# Designing a minibinder against MbtB

The target was phenyloxazoline synthase MbtB from Betaproteobacteria, and the sequence used may represent one domain of the protein.

Target sequence: MTERLTLALRVPDDHPAFPGHFPAQPILPGAALLDLIVEALRESLGRAPGALALASAKFLAPVGPGSQLSVTAVQTASGRWRCSAHDACGAKVAQCEFDWGGAA

Starting binder, 75 residues: SRYLSRRLLLLVLWYLQYRNAYQKARRAGPPSPEELEREILRAYFGQEITVTPEAAEEHEPEWRAFLRRYPRFFQ

Structure prediction before any mutation:
């Protein structure tokens, strides 16, 4: 059976990336959003930190301070995780596909 | 190996998301942060990005120069 998870993810109001992105319009950078998604999934799975391979990432809509996101993650047959994030209105804000490196 | 440390992967992803905006804005020289912000916001969404060790190595002079010139974008 393919493993499937749904997680709640709240973007911190005071994420350190917001002051630089952008003074007039706070928007979480895609790299910061990916970091939050990967960490939330890692913690939910009980995995140790490790190296990553990012097969793809796409950022589709702005994500601001305090955004409440729903993350759906499915592990494919190859072992990669395919994730999408949706905001509270149901709009997709991001998608990505990645996997962790093996234990060293 | 196709894997990168999480820190390096995130830095390269950060740069690659901004790369097209930076290239458009730098026609005659490095853009001001305000000029770059406008270009980033125009082109921010919808790009499909892959980060590989090869891309990290290929773009290394560029993303290192970018980090030095625009540190506020990498906090």
């Amino acid at each position: 059976m393919t493993e499937r998870l749904t997680l709640a993810l709240r973007v911190p109001d005071d994420h350190p990336a917001f002051p630089g992105h952008f003074p007039a319009q706070p928007i979480l950078p895609g790299a910061a959003l990916l970091d939050l998604i990967v960490e939330a999934l890692r913690e939910s799975l009980g995995r140790a930190p490790g190296a990553l391979a990012l097969a793809s990432a796409k950022f589709l809509a702005p994500v601001g301070p305090g955004s409440q996101l729903s993350v759906t993650a499915v592990q494919t047959a190859s072992g990669r995780w395919r994730c999408s994030a949706h905001d509270a209105c149901g709009a997709k804000v991001a998608q990505c596909e990645f996997d962790w490196g093996g234990a060293a | 190996s196709r894997y990168l440390s999480r820190r390096l992967l995130l830095l390269v992803l950060w740069y690659l998301q901004y790369r097209n905006a930076y290239q458009k804005a730098r026609r005659a020289g490095p853009p001001s942060p305000e000029e770059l912000e406008r270009e980033i916001l125009r082109a921010y969404f919808g790009q499909e990005i892959t980060v590989t060790p090869e891309a990290a190595e290929e773009h290394e002079p560029e993303w290192r120069a970018f980090l030095r010139r625009y540190p506020r974008f990498f906090q």

The site on the target included an exposed strand edge from Leu52 to Phe59, a neighboring helix bearing Ala31, Leu34, Asp35 and Glu39, and a loop presenting His21 and Phe22.

Every structure and every effect on binding described here was predicted by computation, and none was measured. At each step, a script changed one or more binder residues in the best design so far, called the template.

## Step 1: Q17M, V51E and F74Y

Binder Gln17 hydrogen-bonded to the backbone of target Gly30 and touched Phe59. Binder Val51 rested on target Leu54, while Phe74 had no consistent partner.

The variant ranked far lower than the template and could not be placed reliably on the target. Losing a hydrogen bond or putting a charge beside leucine could have been responsible, but the changes were not separated.

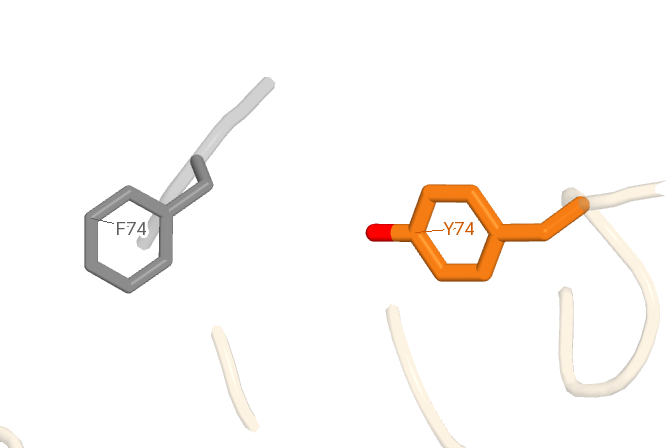
F74Y is overlaid on the template's pose, with the old side chain gray and the new one orange; target residues, blue in close-ups, are too distant to appear. Only one of the repeated predictions is pictured each time, with dashes for its possible hydrogen bonds; some don't hold up in repeat predictions, and the text doesn't count them.

## Step 2: R6L, L13A and Q17H

Binder Arg6 formed salt bridges with target Asp35 and Glu39. Leu13 sat among target Ala31, Leu34, Leu54 and Phe59, and Gln17 bonded to target Gly30.

This combination underperformed badly in silico, leaving the binder's position uncertain. Removing a charge and shrinking a hydrophobic side chain plausibly deprived the binder's first helix of support.

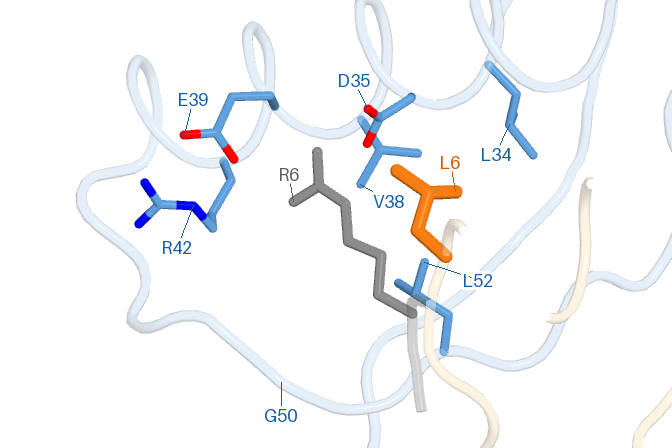
R6L is overlaid on the template's pose near target Asp35, Glu39, Arg42 and Leu52.

## Step 3: L4T, L13F and F74L

Binder Leu4 shared a backbone hydrogen bond with target Leu52, Leu13 occupied the hydrophobic patch, and Phe74 made no lasting contact.

The design came out far behind in the prediction. Thr4 lost the backbone bond and Leu74 found no partner, while Phe13 touched target Ala57 in place of Leu54. Binder Arg2 lost its salt bridge to target Asp99, and Tyr3 left target Ala51 and Leu52. A loosened binder N-terminus may explain the result, whichever change caused it.

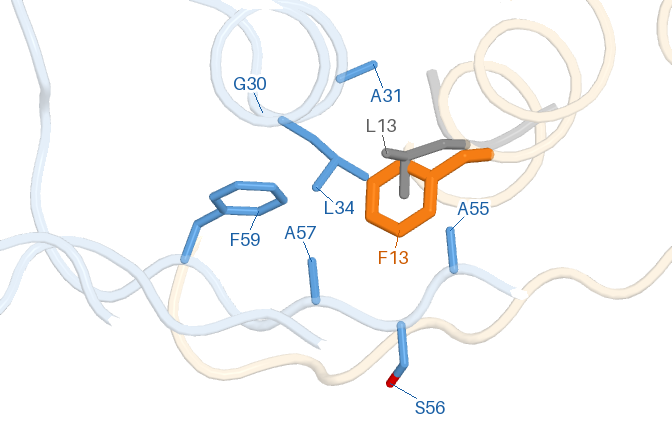
L13F is shown among target Ala31, Leu34, Ala57 and Phe59.

## Step 4: R6S

Besides forming its salt bridges, binder Arg6 hydrogen-bonded to the backbone of target Asp35 and lay against Leu52.

The change was predicted to be harmful. Ser6 only grazed target Leu52, and binder Tyr44 lost contact with target Pro29. Serine is short and uncharged, so it probably could not replace arginine's reach toward the acidic helix.

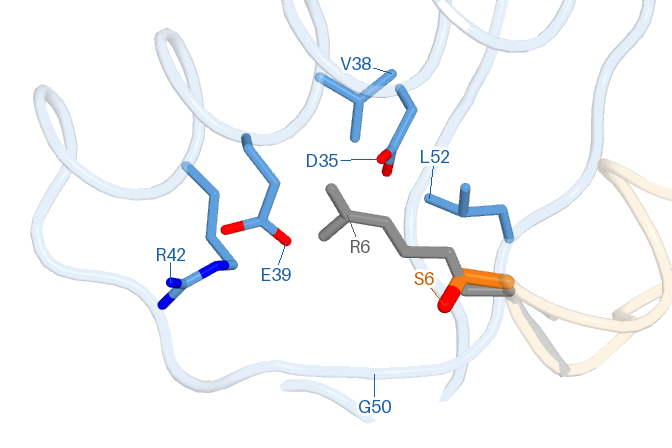
R6S is shown beside target Asp35, Val38, Glu39 and Leu52.

## Step 5: F45Y

Phe45, in a binder loop, lay across target Phe59, Leu60, Ala61 and Pro62.

The variant ranked about level with the template, which was retained. Tyr45 touched the same residues, although binder Tyr44 slipped off target Pro29. The shared ring apparently did the work, with little gained from a hydroxyl.

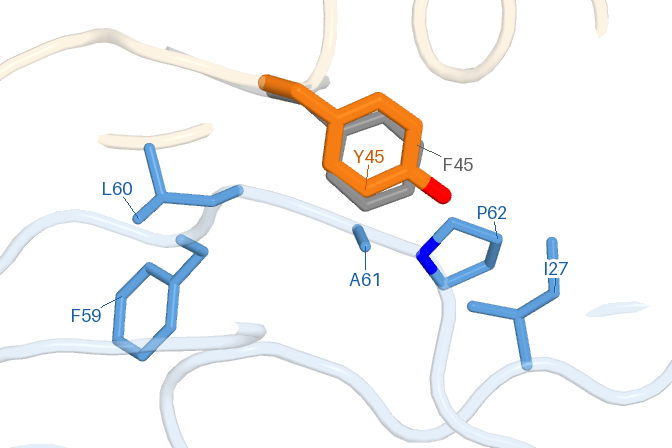
F45Y is shown against target Phe59, Leu60, Ala61 and Pro62.

## Step 6: L10H, L13F and F45A

Binder Leu10 touched target Ala31 and Asp35, while Leu13 and Phe45 both contacted target Phe59 and residues around it.

The design scored below the template, and the binder shifted. His10 met target Pro29, Phe13 met target Pro29, Gly30 and Phe59, and Ala45 kept only target Pro62. The binder's N-terminus slid toward target Leu54. Reshaping several nonpolar contacts together likely spoiled the original fit.

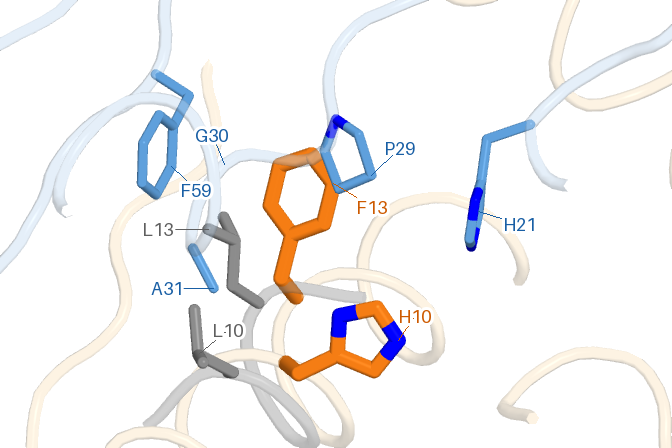
L13F and L10H appear near target Pro29, Gly30 and Phe59, with the old binder overlaid on the new pose.

## Step 7: R6K, Q17M and Q75F

Binder Arg6 paired with the target's acidic helix and Gln17 with target Gly30. The terminal Gln75 only brushed target Pro16 and Ala17.

The variant ranked far lower, and no dependable complex emerged. Lysine preserves charge but lacks arginine's broad hydrogen-bonding group, and methionine cannot donate glutamine's bond. Either difference might have mattered, as might Phe75.

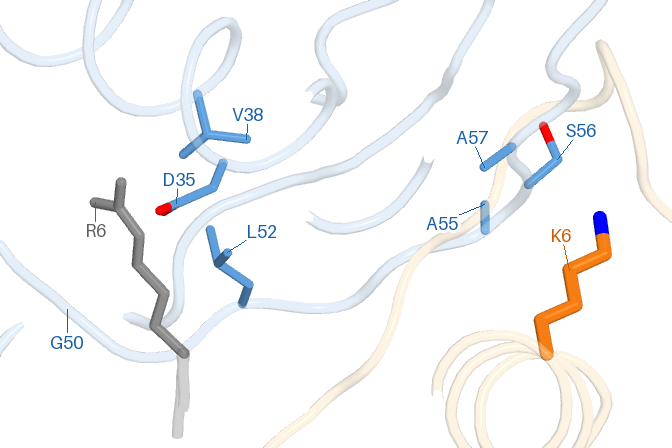
R6K is overlaid on the template's pose near target Asp35, Val38 and Leu52.

## Step 8: L10M, L13E and F74W

Binder Leu10 and Leu13 both leaned on target Ala31, whereas Phe74 had no regular contact.

In the prediction this design fell far behind, with no trustworthy placement. The cost of burying glutamate in a hydrophobic patch is a reasonable explanation, although L13E was not tested alone.

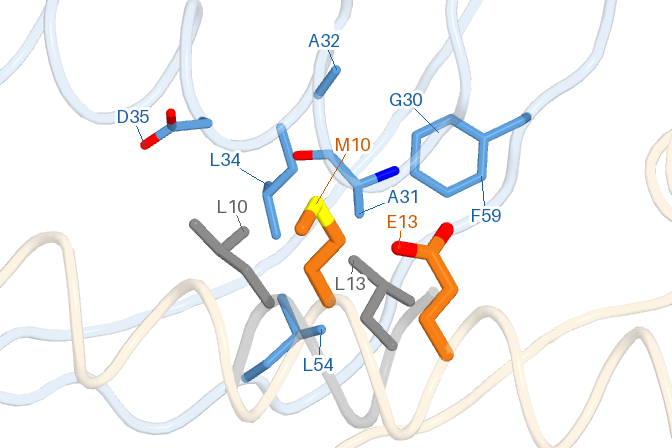
L13E and L10M are overlaid on the template's pose near target Ala31, Leu34, Leu54 and Phe59.

## Step 9: Y3F, R6L and Q17H

Binder Tyr3 lay against target Ala51 to Ala53 and Asp99 to Gly101, hydrogen-bonding to Asp99. Arg6 and Gln17 made their polar contacts with the target helix.

The variant scored far below the template, and its docking was unresolved. It shared R6L and Q17H with step 2, which cast suspicion on that pair.

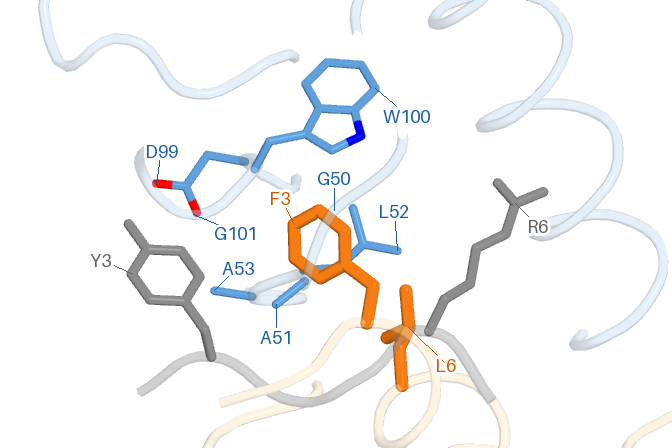
Y3F and R6L are overlaid on the template's pose near target Leu52, Asp99 and Trp100.

## Step 10: E37W

Glu37, on the binder's second helix, rested against target Phe22.

This change was predicted to be very harmful. Trp37 touched target Phe22 and Gln25, but binder Ile40 lost Phe22 and binder Tyr44 lost target Pro29. The bulky ring may have disrupted its neighbors' packing.

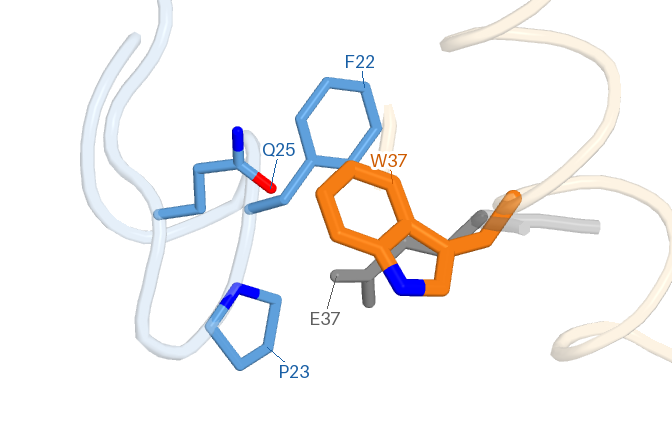
E37W is shown beside target Phe22, Pro23 and Gln25.

## Step 11: Y44E

Tyr44, in a binder loop, hydrogen-bonded to the backbone of target Leu28 and Gly30 and touched Pro29.

The variant outperformed the template in silico and replaced it, so Y44E was carried forward. Glu44 made no persistent target contact. Binder Ile49 gained target Phe59, while Leu13 lost target Leu54. These contacts do not readily explain the improvement.

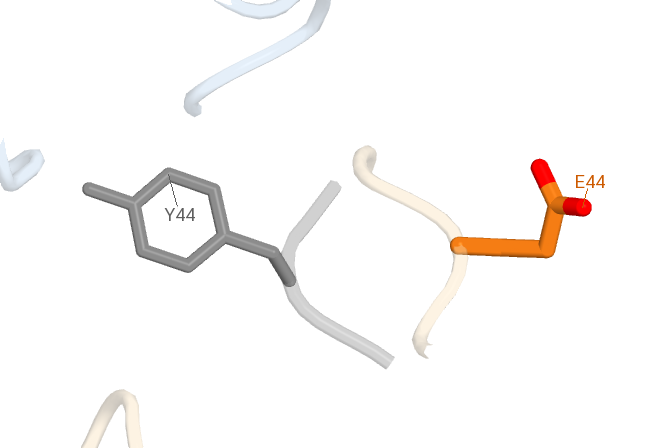
Y44E is shown with the old binder overlaid on the new pose and no target residue near enough to draw.

## Step 12: Y18F

Tyr18, on the binder's first helix, both touched and hydrogen-bonded to target His21.

The design ranked lower than the new template. Phe18 kept the contact but lost the bond, while binder Leu10 gained target Leu34 and Trp14 gained target His21. Since only a hydroxyl was removed, its hydrogen bond probably contributed.

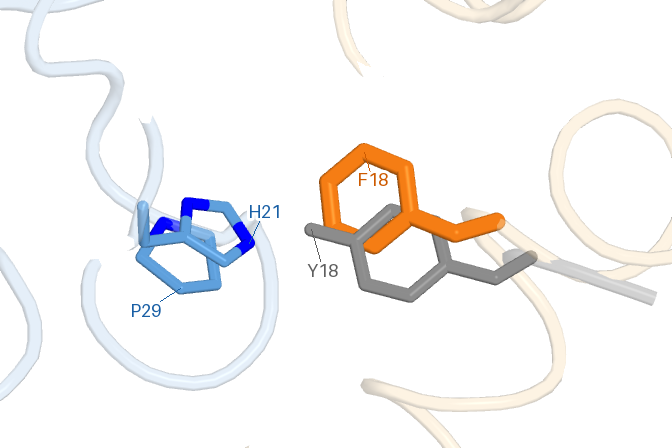
Y18F is shown with target His21 and Pro29.

## Step 13: Y3F

Binder Tyr3 spanned the target strands around Leu52 and Trp100 and hydrogen-bonded to target Asp99.

Alone, the change was predicted to be harmless, and the template stayed as it was. Phe3 kept the ring contacts without the bond, and binder Leu13 regained target Leu54. Unlike the hydroxyl of Tyr18, this one appeared dispensable.

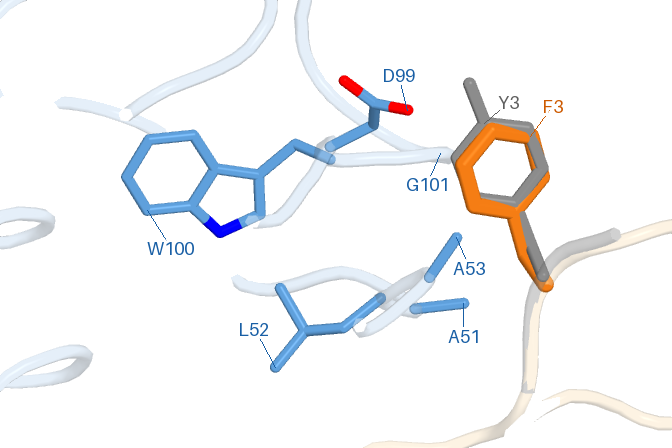
Y3F is shown against target Ala51 to Ala53 and Asp99 to Gly101.

## Step 14: E37D

Binder Glu37, which touched target Phe22, was shortened by one carbon.

The variant scored about the same as the template and was not adopted. Asp37 still met target Phe22, though binder Phe73 no longer did, and the first helix added contacts with target Val38, Leu34 and Leu54. Together with step 10, this suggested that modest size, negative charge or both suited the position.

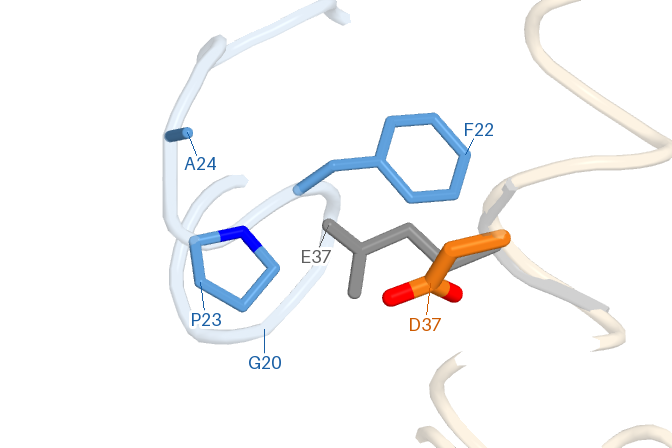
E37D is shown near target Gly20, Phe22, Pro23 and Ala24.

## Step 15: Y3F, L41R and Y70F

Binder Tyr3 lay on the target strands, Leu41 in the second helix touched target Phe22, and Tyr70 had no stable partner.

The combination underperformed in silico. Phe3 kept its packing, Arg41 left target Phe22 to hydrogen-bond with Gln25, and Phe70 reached target Gly20 and His21. Binder Phe73 also lost target Phe22. Because Y3F alone was neutral, the other changes were likelier causes, perhaps by uncovering that ring.

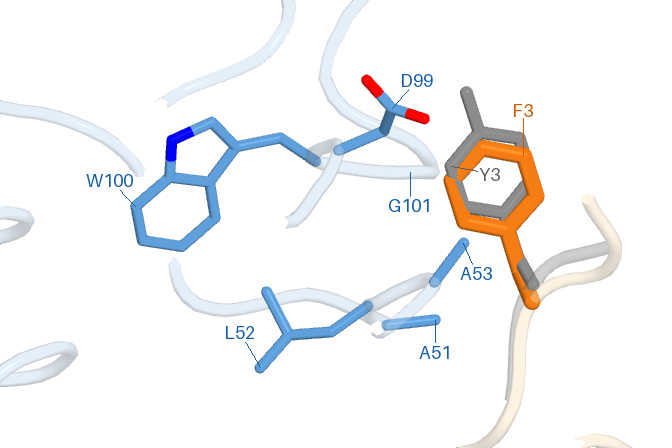
Y3F is shown with target Leu52, Ala53, Asp99 and Trp100.

## Step 16: L41P

Binder Leu41 lay against target Phe22, alongside binder Glu37 and Ile40.

The variant came out behind in the prediction. Pro41 touched target Phe22 and Ile27, but binder Tyr18 lost target His21 and Ile49 lost target Phe59. Proline may have distorted the helix, at a cost that a new bond from binder Glu48 to target Ser56 did not offset.

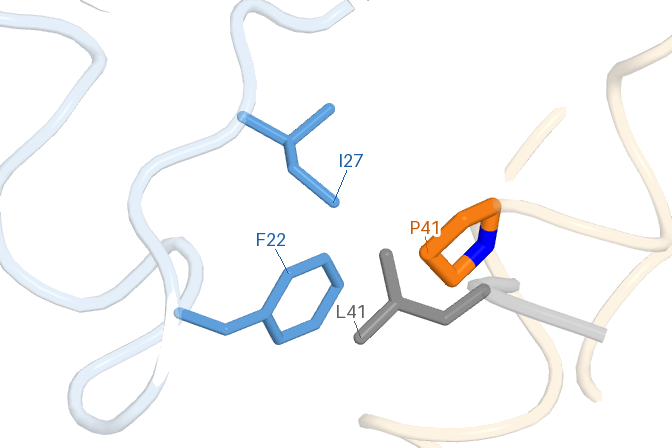
L41P is shown beside target Phe22 and Ile27.

## Step 17: Y3F, W14M and A55I

Binder Tyr3 contacted the target strands, and Trp14 rested on target Pro29 and Ala31. The binder's own Ala55, in its third helix, had no sustained target contact.

This design ranked higher and became the template. Phe3 and Met14 kept their predecessors' packing partners, and Ile55 remained without one. Binder Arg6, Leu9 and Leu10 gained target Val38, Ala53 and Leu34, respectively, while Arg2 left target Ala53. Flexible methionine may have let the first helix settle closer, but no single change could be credited.

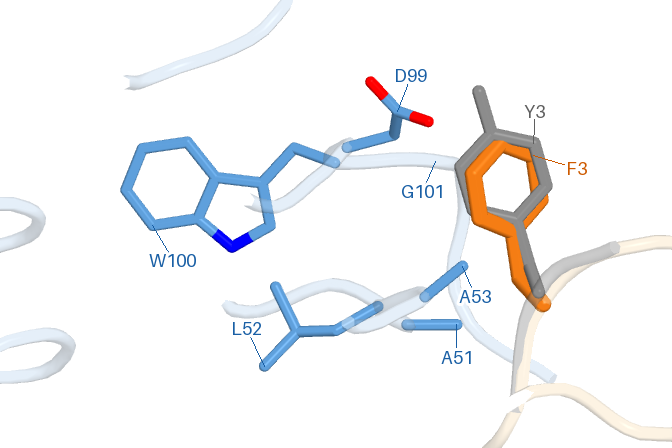
Y3F is shown among target Ala51, Leu52, Ala53 and Trp100.

## The resulting design

The best design came from step 17. It carried Y3F, W14M, Y44E and A55I, ranked higher than the start, and had a confidently predicted interface.

Final sequence: SRFLSRRLLLLVLMYLQYRNAYQKARRAGPPSPEELEREILRAEFGQEITVTPEIAEEHEPEWRAFLRRYPRFFQ

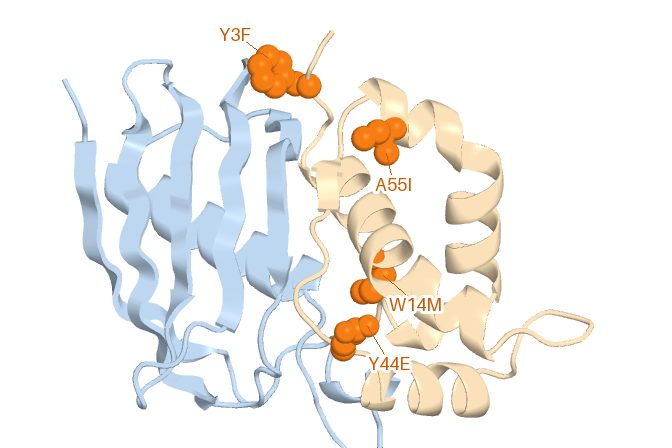
The final complex is shown with the target pale blue, the binder pale orange and the side chains that differ from the start as orange spheres.

## What this target wants from a binder

The predictions favored a first helix with a nonpolar center and polar contacts at either end. Binder Leu9, Leu10 and Leu13 covered the patch around target Ala31, Leu34 and Leu54. Single changes supported arginine at position 6, facing target Asp35 and Glu39, and tyrosine at 18, bonding to target His21. Every variant that altered Leu13 or Gln17 ranked lower, though always with other changes present.

Aromatic rings suited binder positions 3 and 45, where phenylalanine and tyrosine fared alike. Around target Phe22, the predictions favored glutamate or aspartate at 37 and leucine at 41, with Ile40 alongside. Methionine was accommodated at 14, and glutamate was preferred to tyrosine at 44 despite making no steady contact. Binder Leu4, Gly46, Ile49 and Val51 paired with the target's strand edge through backbone hydrogen bonds.

The predictions argued against serine at binder position 6, phenylalanine at 18, tryptophan at 37 and proline at 41. With less certainty, since those changes came in groups, they also discouraged charged side chains at the nonpolar positions 13, 41 and 51.